A binder at this site must handle charge and hydrophobic surface side by side: arginines and glutamates sit among aromatic and aliphatic side chains on helices, while adjoining loops offer backbone groups for hydrogen bonding. The target is a conserved protein from Alphaproteobacteria, and the binder is an antibody Fv.

Target sequence: MDGMTLNDFILQEPIWLRSWLFWLMFINTASILFAFTRQEAHWVLTAWLANLLFMPMLFAEFGYTRILGLSHIVFWTPLLVYLWRRRAGIELRSISGAYLWALFASNGLSLVIDYIDLARYLAGDGALT

Starting Fv: VH: QVQLVQSGAEVKKPGASVKVSCKAFGYTFILHYIHWVRQAPGQGLEWVGWINPNFGIANYAQKFQGRVTMTRDTSISTAYMELSRLRSDDTAVYYCAREKGFFLTIDIWGQGTMVTVSS VL: DIQMTQSPSSVSASVGDRVTIACRASESVGGDLNWYQQRPGKAPQLLIYAASTLQSGVPSRFSGSGSGTDFTLTINSLQPEDFATYYCQQDATDPYTFGGGTKLEIK

Predicted starting complex, target first:
């Protein structure tokens, strides 16, 4: 009963934010479908698994604050740099290629917010509630 | 055992074409890009391009654009490089090499294929 | 294209010496720099990737340092088997480019 889980805090957020977070979880987890047939998806899955381990550690240490976006920053920033460097080899007309571009856009948009959240946290405005 | 085994040496006349093969062993061929790098006798290394073996998408150095074609046959885990309109300054050892994962690093090299262009 | 300039073009040194080879990029490559060893008549072999990370199986006497445009390969306590030509190479952007090479001669 002492202390709410990360999911408990998320469930108190507006429906549009919960839907966005579900989409991010879905698109990153879907990398499993391609991780053993193309290397780019292998690294999407690796970064996602690392995020799933690191995010609870941040929550345990800092609570429900804007620092939680650091997990995405640490793992998705190098992932997106990698995908951008390899972009000539990712064909939009294939299912796995379209997936990788959708993932790139989704995680990229999330990273914009994550970097803003980090800046706000460092400026003393870290609370998400 | 990870290795790349290339086709044998070739002697060609100027204006001809050459096609070098590179067969991969010991790893999942479609998961790693293949690079081609050449080395003229007594000279340094020069990058020719890469191929994504899954879709056959290739990227070539500007110097070779229009003369080089990289292909692959995934059923036999083999990459190919064809260089057309050969000149005497195309005489070199041609290497295929595997790209290592996240860092895009060339880590495993084939033994090389000597291509000699002489009249 | 990013030009890679190596210096010196050749060096003679004795077994046990410390040798430093420099590599300069014409524009920043961040940490995307690799070092290769090529023995006479053989294919190149990866020594160091990501500027400073030793490839598996490479002796610890090899080390790399630098970032951006200036990089060094250092060989501590030179051994007879280190006779070879060494190349730096950037993989930050296509086309991948190599330095001109440094021939290491051991006396």
């Amino acid at each position: 009963m002492d202390g709410m889980t990360l999911n408990d805090f998320i469930l108190q957020e507006p429906i549009w934010l919960r839907s966005w977070l579900f989409w991010l979880m879905f698109i990153n987890t879907a990398s499993i479908l391609f991780a053993f047939t193309r290397q780019e998806a292998h690294w999407v899955l690796t970064a996602w698994l690392a995020n799933l381990l690191f995010m609870p550690m941040l929550f345990a240490e800092f609570g429900y604050t804007r620092i939680l976006g650091l997990s995405h920053i640490v793992f998705w920033t190098p992932l997106l740099v990698y995908l951008w460097r390899r972009r000539a080899g990712i064909e939009l007309r294939s299912i796995s290629g379209a997936y990788l571009w959708a993932l790139f856009a989704s995680n990229g948009l999330s990273l914009v917010i994550d970097y803003i959240d980090l800046a706000r946290y460092l400026a003393g405005d870290g609370a998400l509630t | 055992q990870v290795q790349l085994v290339q086709s044998g040496a070739e002697v060609k006349k100027p204006g001809a074409s050459v096609k070098v093969s590179c067969k991969a062993f010991g790893y999942t061929f479609i998961l790693h890009y293949i690079h081609w790098v050449r080395q003229a006798p007594g000279q340094g290394l020069e990058w020719v391009g890469w191929i994504n073996p899954n879709f056959g998408i290739a990227n070539y150095a500007q110097k070779f654009q229009g003369r080089v074609t990289m292909t692959r046959d995934t059923s036999i885990s083999t990459a190919y490089m064809e260089l057309s309109r050969l000149r005497s300054d195309d005489t070199a050892v041609y290497y295929c090499a595997r790209e290592k994962g996240f860092f895009l690093t060339i880590d495993i090299w084939g033994q090389g294929t000597m291509v000699t262009v002489s009249s | 294209d990013i030009q890679m300039t190596q210096s010196p073009s050749s060096v003679s040194a004795s077994v046990g010496d410390r040798v430093t080879i420099a590599c300069r990029a014409s524009e920043s490559v961040g940490g995307d720099l690799n070092w290769y060893q090529q023995r006479p008549g053989k294919a190149p072999q990866l020594l160091i990737y990501a500027a400073s990370t030793l490839q598996s199986g490479v002796p610890s006497r090899f080390s790399g340092s630098g970032s951006g445009t200036d990089f060094t390969l250092t060989i501590n306590s030179l051994q007879p088997e280190d006779f070879a030509t060494y190349y730096c190479q950037q993989d930050a952007t296509d086309p991948y480019t190599f330095g001109g090479g440094t021939k290491l001669e051991i006396k």

All structures and binding effects described here are computed predictions rather than measurements. Numbering is sequential along each chain, and binder residues are marked VH or VL.

In the starting model, VH Glu99 forms a salt bridge with target Arg86, while VL Asp32 and VL Asp91 pair with target Arg85. VH Tyr33 hydrogen-bonds to target Glu40, and VH Phe102 lies against target Trp43, Pro78 and Tyr82. Each variant is made from and compared with the reference, the best design up to that point.

## VH F55M

The CDR-H2 swap F55M is predicted to improve binding. VH Phe55 rests against target Arg38, whereas the methionine reaches target Ser94. A flexible chain may fit this edge of the site more easily than a rigid ring. The variant becomes the reference.

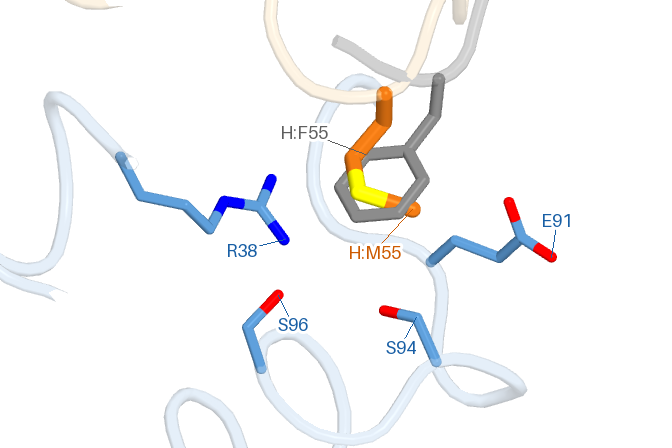
VH F55M, with the old side chain in gray, the new one in orange, and target Arg38, Glu91, Ser94 and Ser96 in blue. In every panel, a dashed line is a polar contact in that particular model; the text follows the consensus of the predictions, so the two can differ.

## VH Y33T and VL A92Y

With VH Y33T and VL A92Y together, computed binding goes down. In CDR-H1, VH Tyr33 hydrogen-bonds to target Glu40 and lies against Arg86, but threonine only grazes target Gln39. VL Tyr92 meets target Arg87 and Ala88, where alanine had only brushed Arg85. The Fv also sits differently on the target, and the effects of the swaps cannot be separated. Neither is kept.

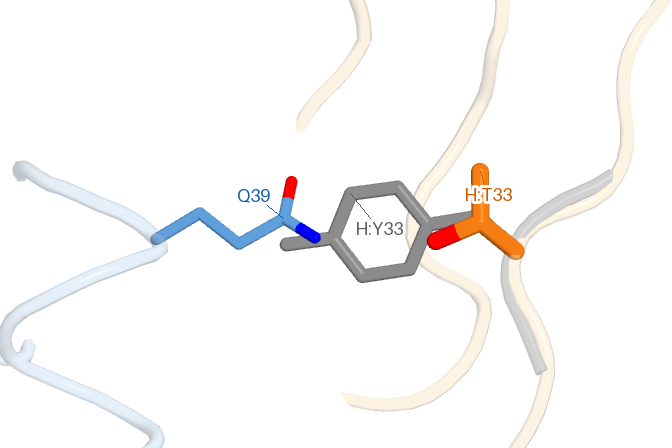
VH Y33T near target Gln39, with the old binder superimposed on the new pose.

## VH W50L

The W50L variant is predicted to bind far worse. VH Trp50 in CDR-H2 covers target Ala88 and Gly89; with leucine, the Fv cannot be placed reliably. Such small target residues leave the backbone accessible, and a broad indole probably covers it better than a short, branched chain. Tryptophan stays.

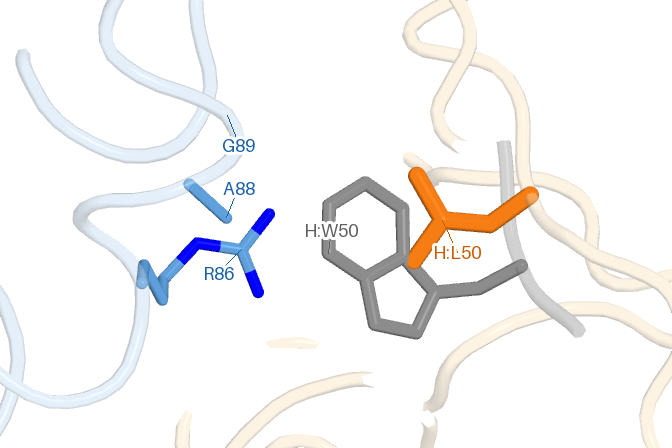
VH W50L beside target Arg86, Ala88 and Gly89.

## VL D32F

In CDR-L1, D32F is expected to enhance affinity. The salt bridge from VL Asp32 to target Arg85 gives way to phenylalanine packing against the same arginine. Since VL Asp91 already supplies a countercharge, an aromatic face may be worth more than another carboxylate. Elsewhere, VH Met55 shifts from target Ser94 to Arg38, and VH Asn52 loses its hydrogen bond to the target Gly89 backbone. The swap is carried forward.

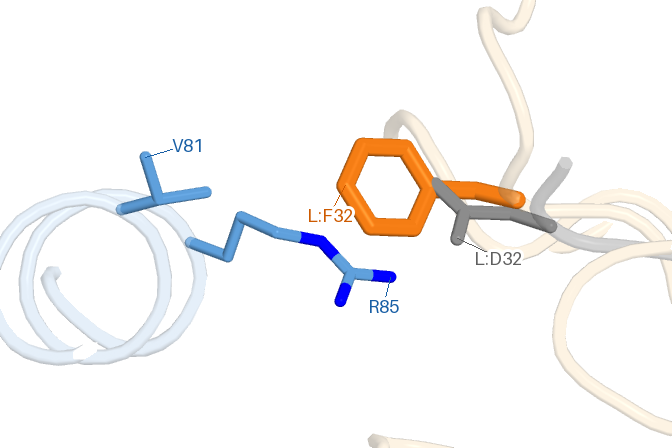
VL D32F with target Val81 and Arg85.

## VH N54L

Computed binding falls sharply with the CDR-H2 swap N54L. VH Asn54 hydrogen-bonds to the backbone of target Thr37, and the leucine variant yields no dependable binding geometry. Leucine is similar in size but lacks the amide, which suggests that the polar contact matters. The reference is unchanged.

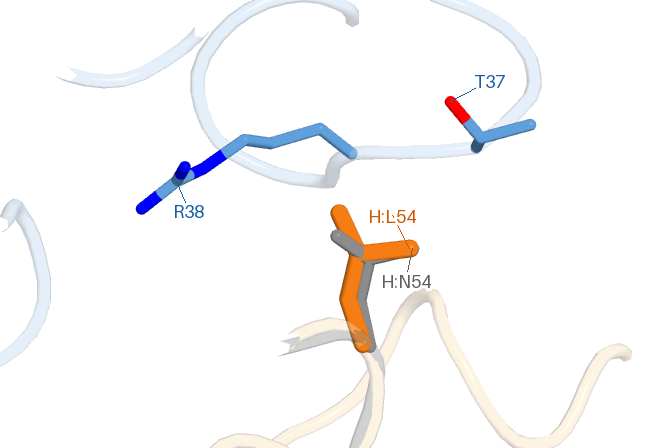
VH N54L near target Thr37 and Arg38, with the variant superimposed on the earlier design's pose.

## VH G101Y

G101Y in CDR-H3 is predicted to impair binding. VH Gly101 only skims target Gln39, Trp43 and Tyr82, whereas tyrosine presses against Gln39 and His42 and hydrogen-bonds to the latter. However, VH Leu31 loses target Thr37 and Arg38, and VH Ile57 loses target Gly89. The added bulk appears to displace neighbouring loops, and glycine is retained.

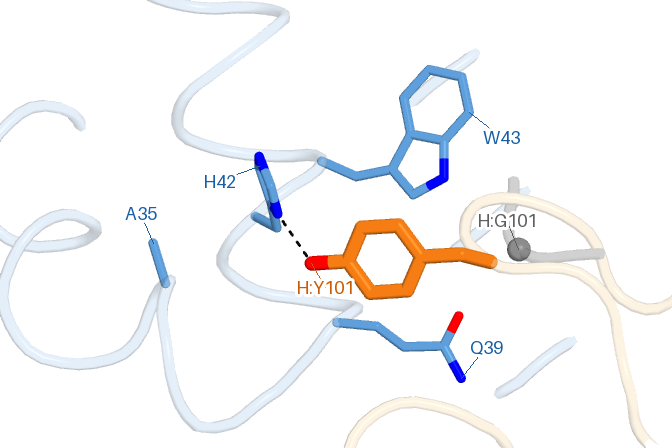
VH G101Y among target Ala35, Gln39, His42 and Trp43.

## VH Y33W

The single swap Y33W is expected to reduce affinity greatly. The reference has VH Tyr33 against target Glu40 and Arg86, but the variant's placement is too uncertain to assign contacts. The larger indole may not fit, and it cannot put a hydrogen-bond donor where the tyrosine hydroxyl sits. The swap is dropped.

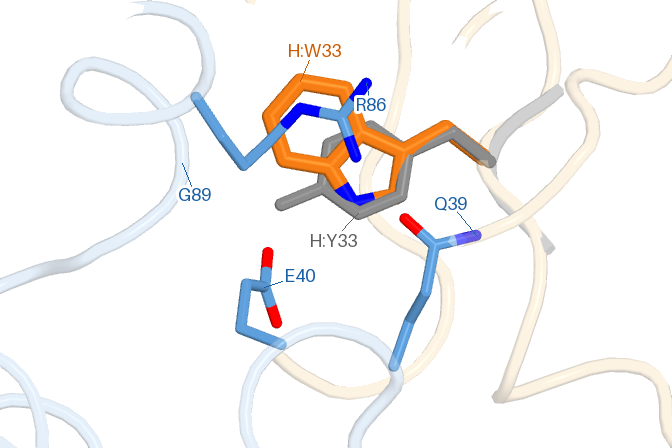
VH Y33W with target Gln39, Glu40, Arg86 and Gly89, the variant overlaid on the earlier design's pose.

## VH I30L and Y33H

Combining I30L with Y33H gives a variant predicted to bind much worse. VH Ile30 touches target Thr37, while leucine makes no consistent contact. VH His33 lies against target Arg86 and hydrogen-bonds to it, but gives up Glu40. Packing by VH Leu31 and VH Met55 along the target's Thr37–Arg38 stretch also disappears. Either swap could contribute, and neither is kept.

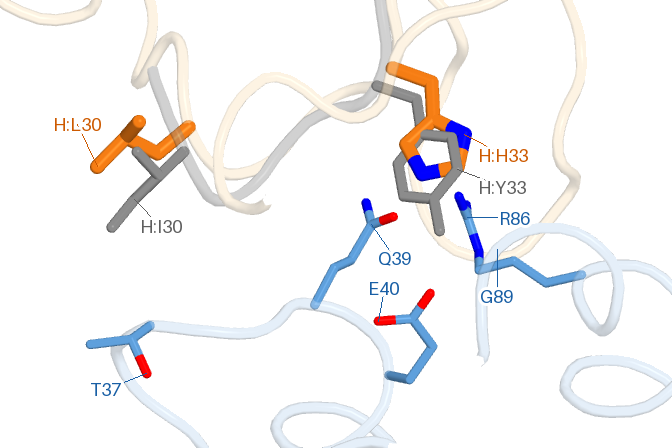
VH Y33H and I30L with target Thr37, Gln39, Glu40, Arg86 and Gly89.

## VH G101F and VL F32Y

Computed binding goes down when VH G101F accompanies VL F32Y. VL Tyr32 preserves the packing against target Arg85. VH Phe101 gains contact with target Gln39 and His42, but VH Met55 leaves target Arg38 and VH Phe102 leaves target Pro78. The resemblance to G101Y suggests crowding, although a cost from the VL swap cannot be excluded. The reference stands.

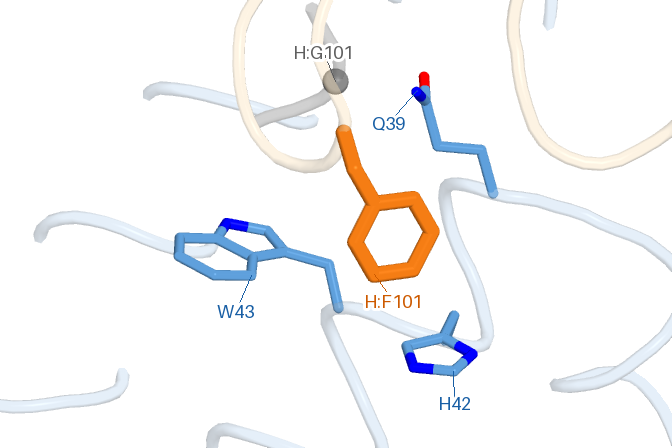
VH G101F beside target Gln39, His42 and Trp43.

## VH T28S and M55N

Together, T28S and M55N are predicted to improve binding greatly. VH Ser28 lightly brushes target Phe36, where threonine had no stable contact. VH Asn55 exchanges methionine's packing against target Arg38 for hydrogen bonds to Glu91 and the Gly89 backbone. In addition, VH Leu31 gains target Phe36, and VH Tyr33 gains target Gln39 and Gly89. The new hydrogen bonds are a plausible explanation, but neither swap is tested alone. Both enter the reference.

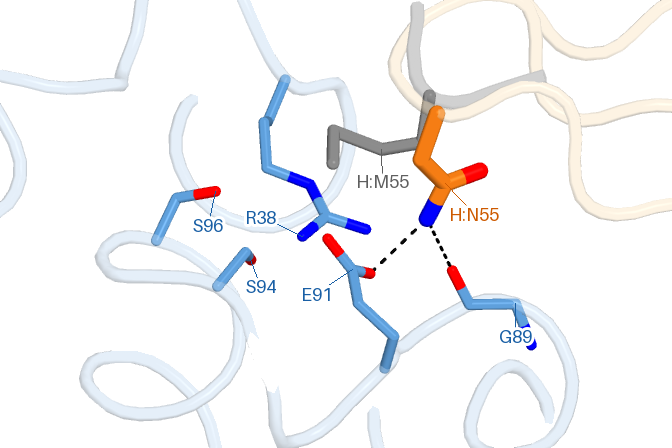
VH M55N with target Arg38, Gly89, Glu91, Ser94 and Ser96.

## VH Y33W and F102E

Pairing Y33W with F102E sends computed binding steeply down. VH Trp33 retains target Arg86 and Gly89 but loses Gln39 and Glu40. VH Phe102 spans target Trp43, Pro78, Leu79 and Tyr82, of which glutamate keeps only Trp43, bringing charge to a largely nonpolar patch. New backbone hydrogen bonds from VH Gly101 to target Trp43 and Tyr82 apparently do not compensate. The pair is discarded.

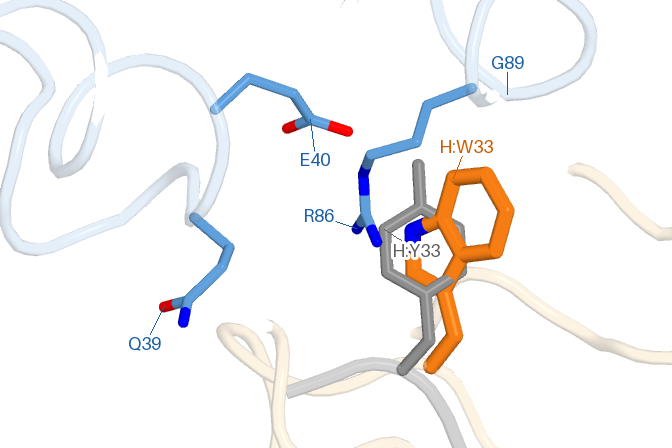
VH Y33W near target Gln39, Glu40, Arg86 and Gly89.

## VH Y33F and F102I

The variant carrying Y33F and F102I is predicted to bind worse. VH Phe33 keeps most of the tyrosine's packing but cannot hydrogen-bond to target Glu40, which bonds to VH Asn52 instead. VH Ile102 reaches target Trp43 and Tyr82 but misses Pro78 and Leu79. Either loss may matter, and the reference keeps both its residues.

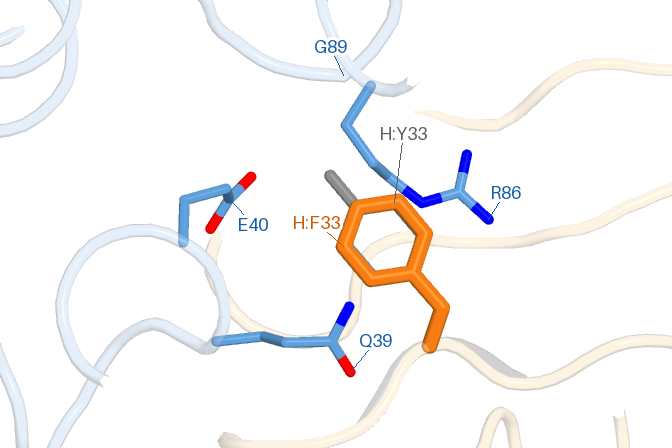
VH Y33F among target Gln39, Glu40, Arg86 and Gly89.

## VH Y33Q

On its own, Y33Q is expected to reduce affinity severely. VH Gln33 contacts only target Arg86, losing the Glu40 hydrogen bond and the ring's wider packing. VH Leu31 also parts from target Phe36, and VH Asn55 no longer packs against target Glu91. A flexible polar chain seems unable to replace a hydroxyl held on a rigid ring, and tyrosine remains.

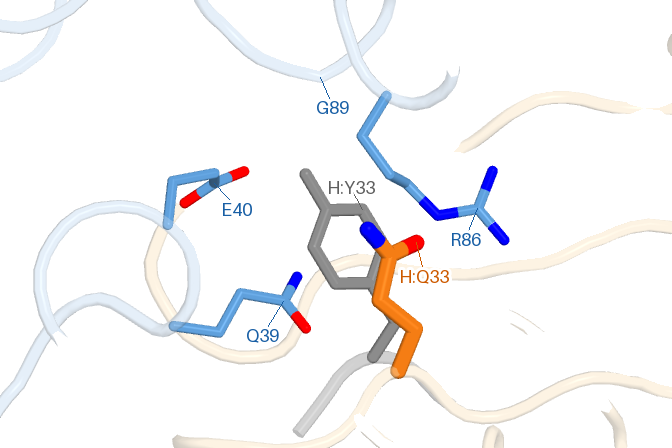
VH Y33Q beside target Gln39, Glu40, Arg86 and Gly89.

## VH L31R and Y33F

L31R combined with Y33F is predicted to impair binding. VH Arg31 keeps leucine's contacts with target Phe36, Thr37 and Arg38, and both packs against and hydrogen-bonds to Gln39 and His42. Meanwhile, VH Phe33 loses target Gln39 and Glu40, and VH Trp50 loses contact with target Arg86. These losses may outweigh the added contacts, though the arginine's own effect is unresolved. Neither swap is adopted.

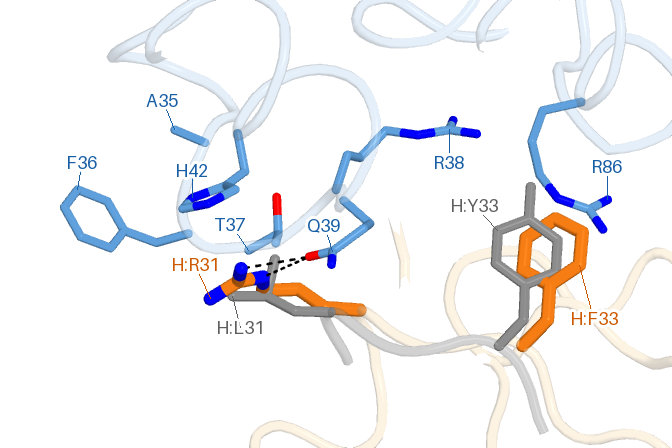
VH L31R and Y33F with target Ala35, Phe36, Thr37, Arg38, Gln39, His42 and Arg86.

## The final design and the target's preferences

The best design overall is the reference established by T28S and M55N. It differs from the start by VH T28S, VH F55N and VL D32F, and is predicted to bind far better, with a confidently modelled interface.

Final Fv: VH: QVQLVQSGAEVKKPGASVKVSCKAFGYSFILHYIHWVRQAPGQGLEWVGWINPNNGIANYAQKFQGRVTMTRDTSISTAYMELSRLRSDDTAVYYCAREKGFFLTIDIWGQGTMVTVSS VL: DIQMTQSPSSVSASVGDRVTIACRASESVGGFLNWYQQRPGKAPQLLIYAASTLQSGVPSRFSGSGSGTDFTLTINSLQPEDFATYYCQQDATDPYTFGGGTKLEIK

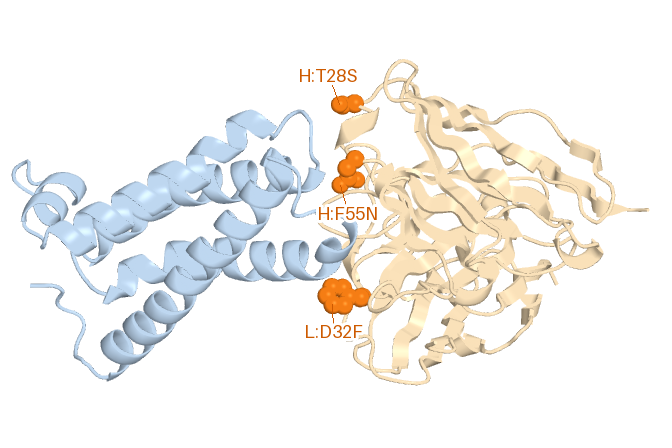
The final complex, with the target in pale blue, the binder in pale orange, and side chains that differ from the start as orange spheres.

The predictions favor aromatic packing supported by well-placed polar groups. Single swaps support tyrosine at VH 33, joining target Glu40 and Arg86; tryptophan at VH 50, over target Ala88 and Gly89; asparagine at VH 54, bonded to the target Thr37 backbone; and phenylalanine at VL 32, against target Arg85. Paired swaps point less firmly to asparagine at VH 55 for target Gly89 and Glu91, and to phenylalanine at VH 102 for the patch around target Trp43. VH Glu99 and VL Asp91 balance the charges of target Arg86 and Arg85, although neither is varied.

The predictions disfavor replacing VH Tyr33, putting leucine at VH 50 or VH 54, and adding a large ring at VH 101. They favor keeping CDR-H1 and CDR-H2 seated on the target's loops over reaching for extra contacts at their expense.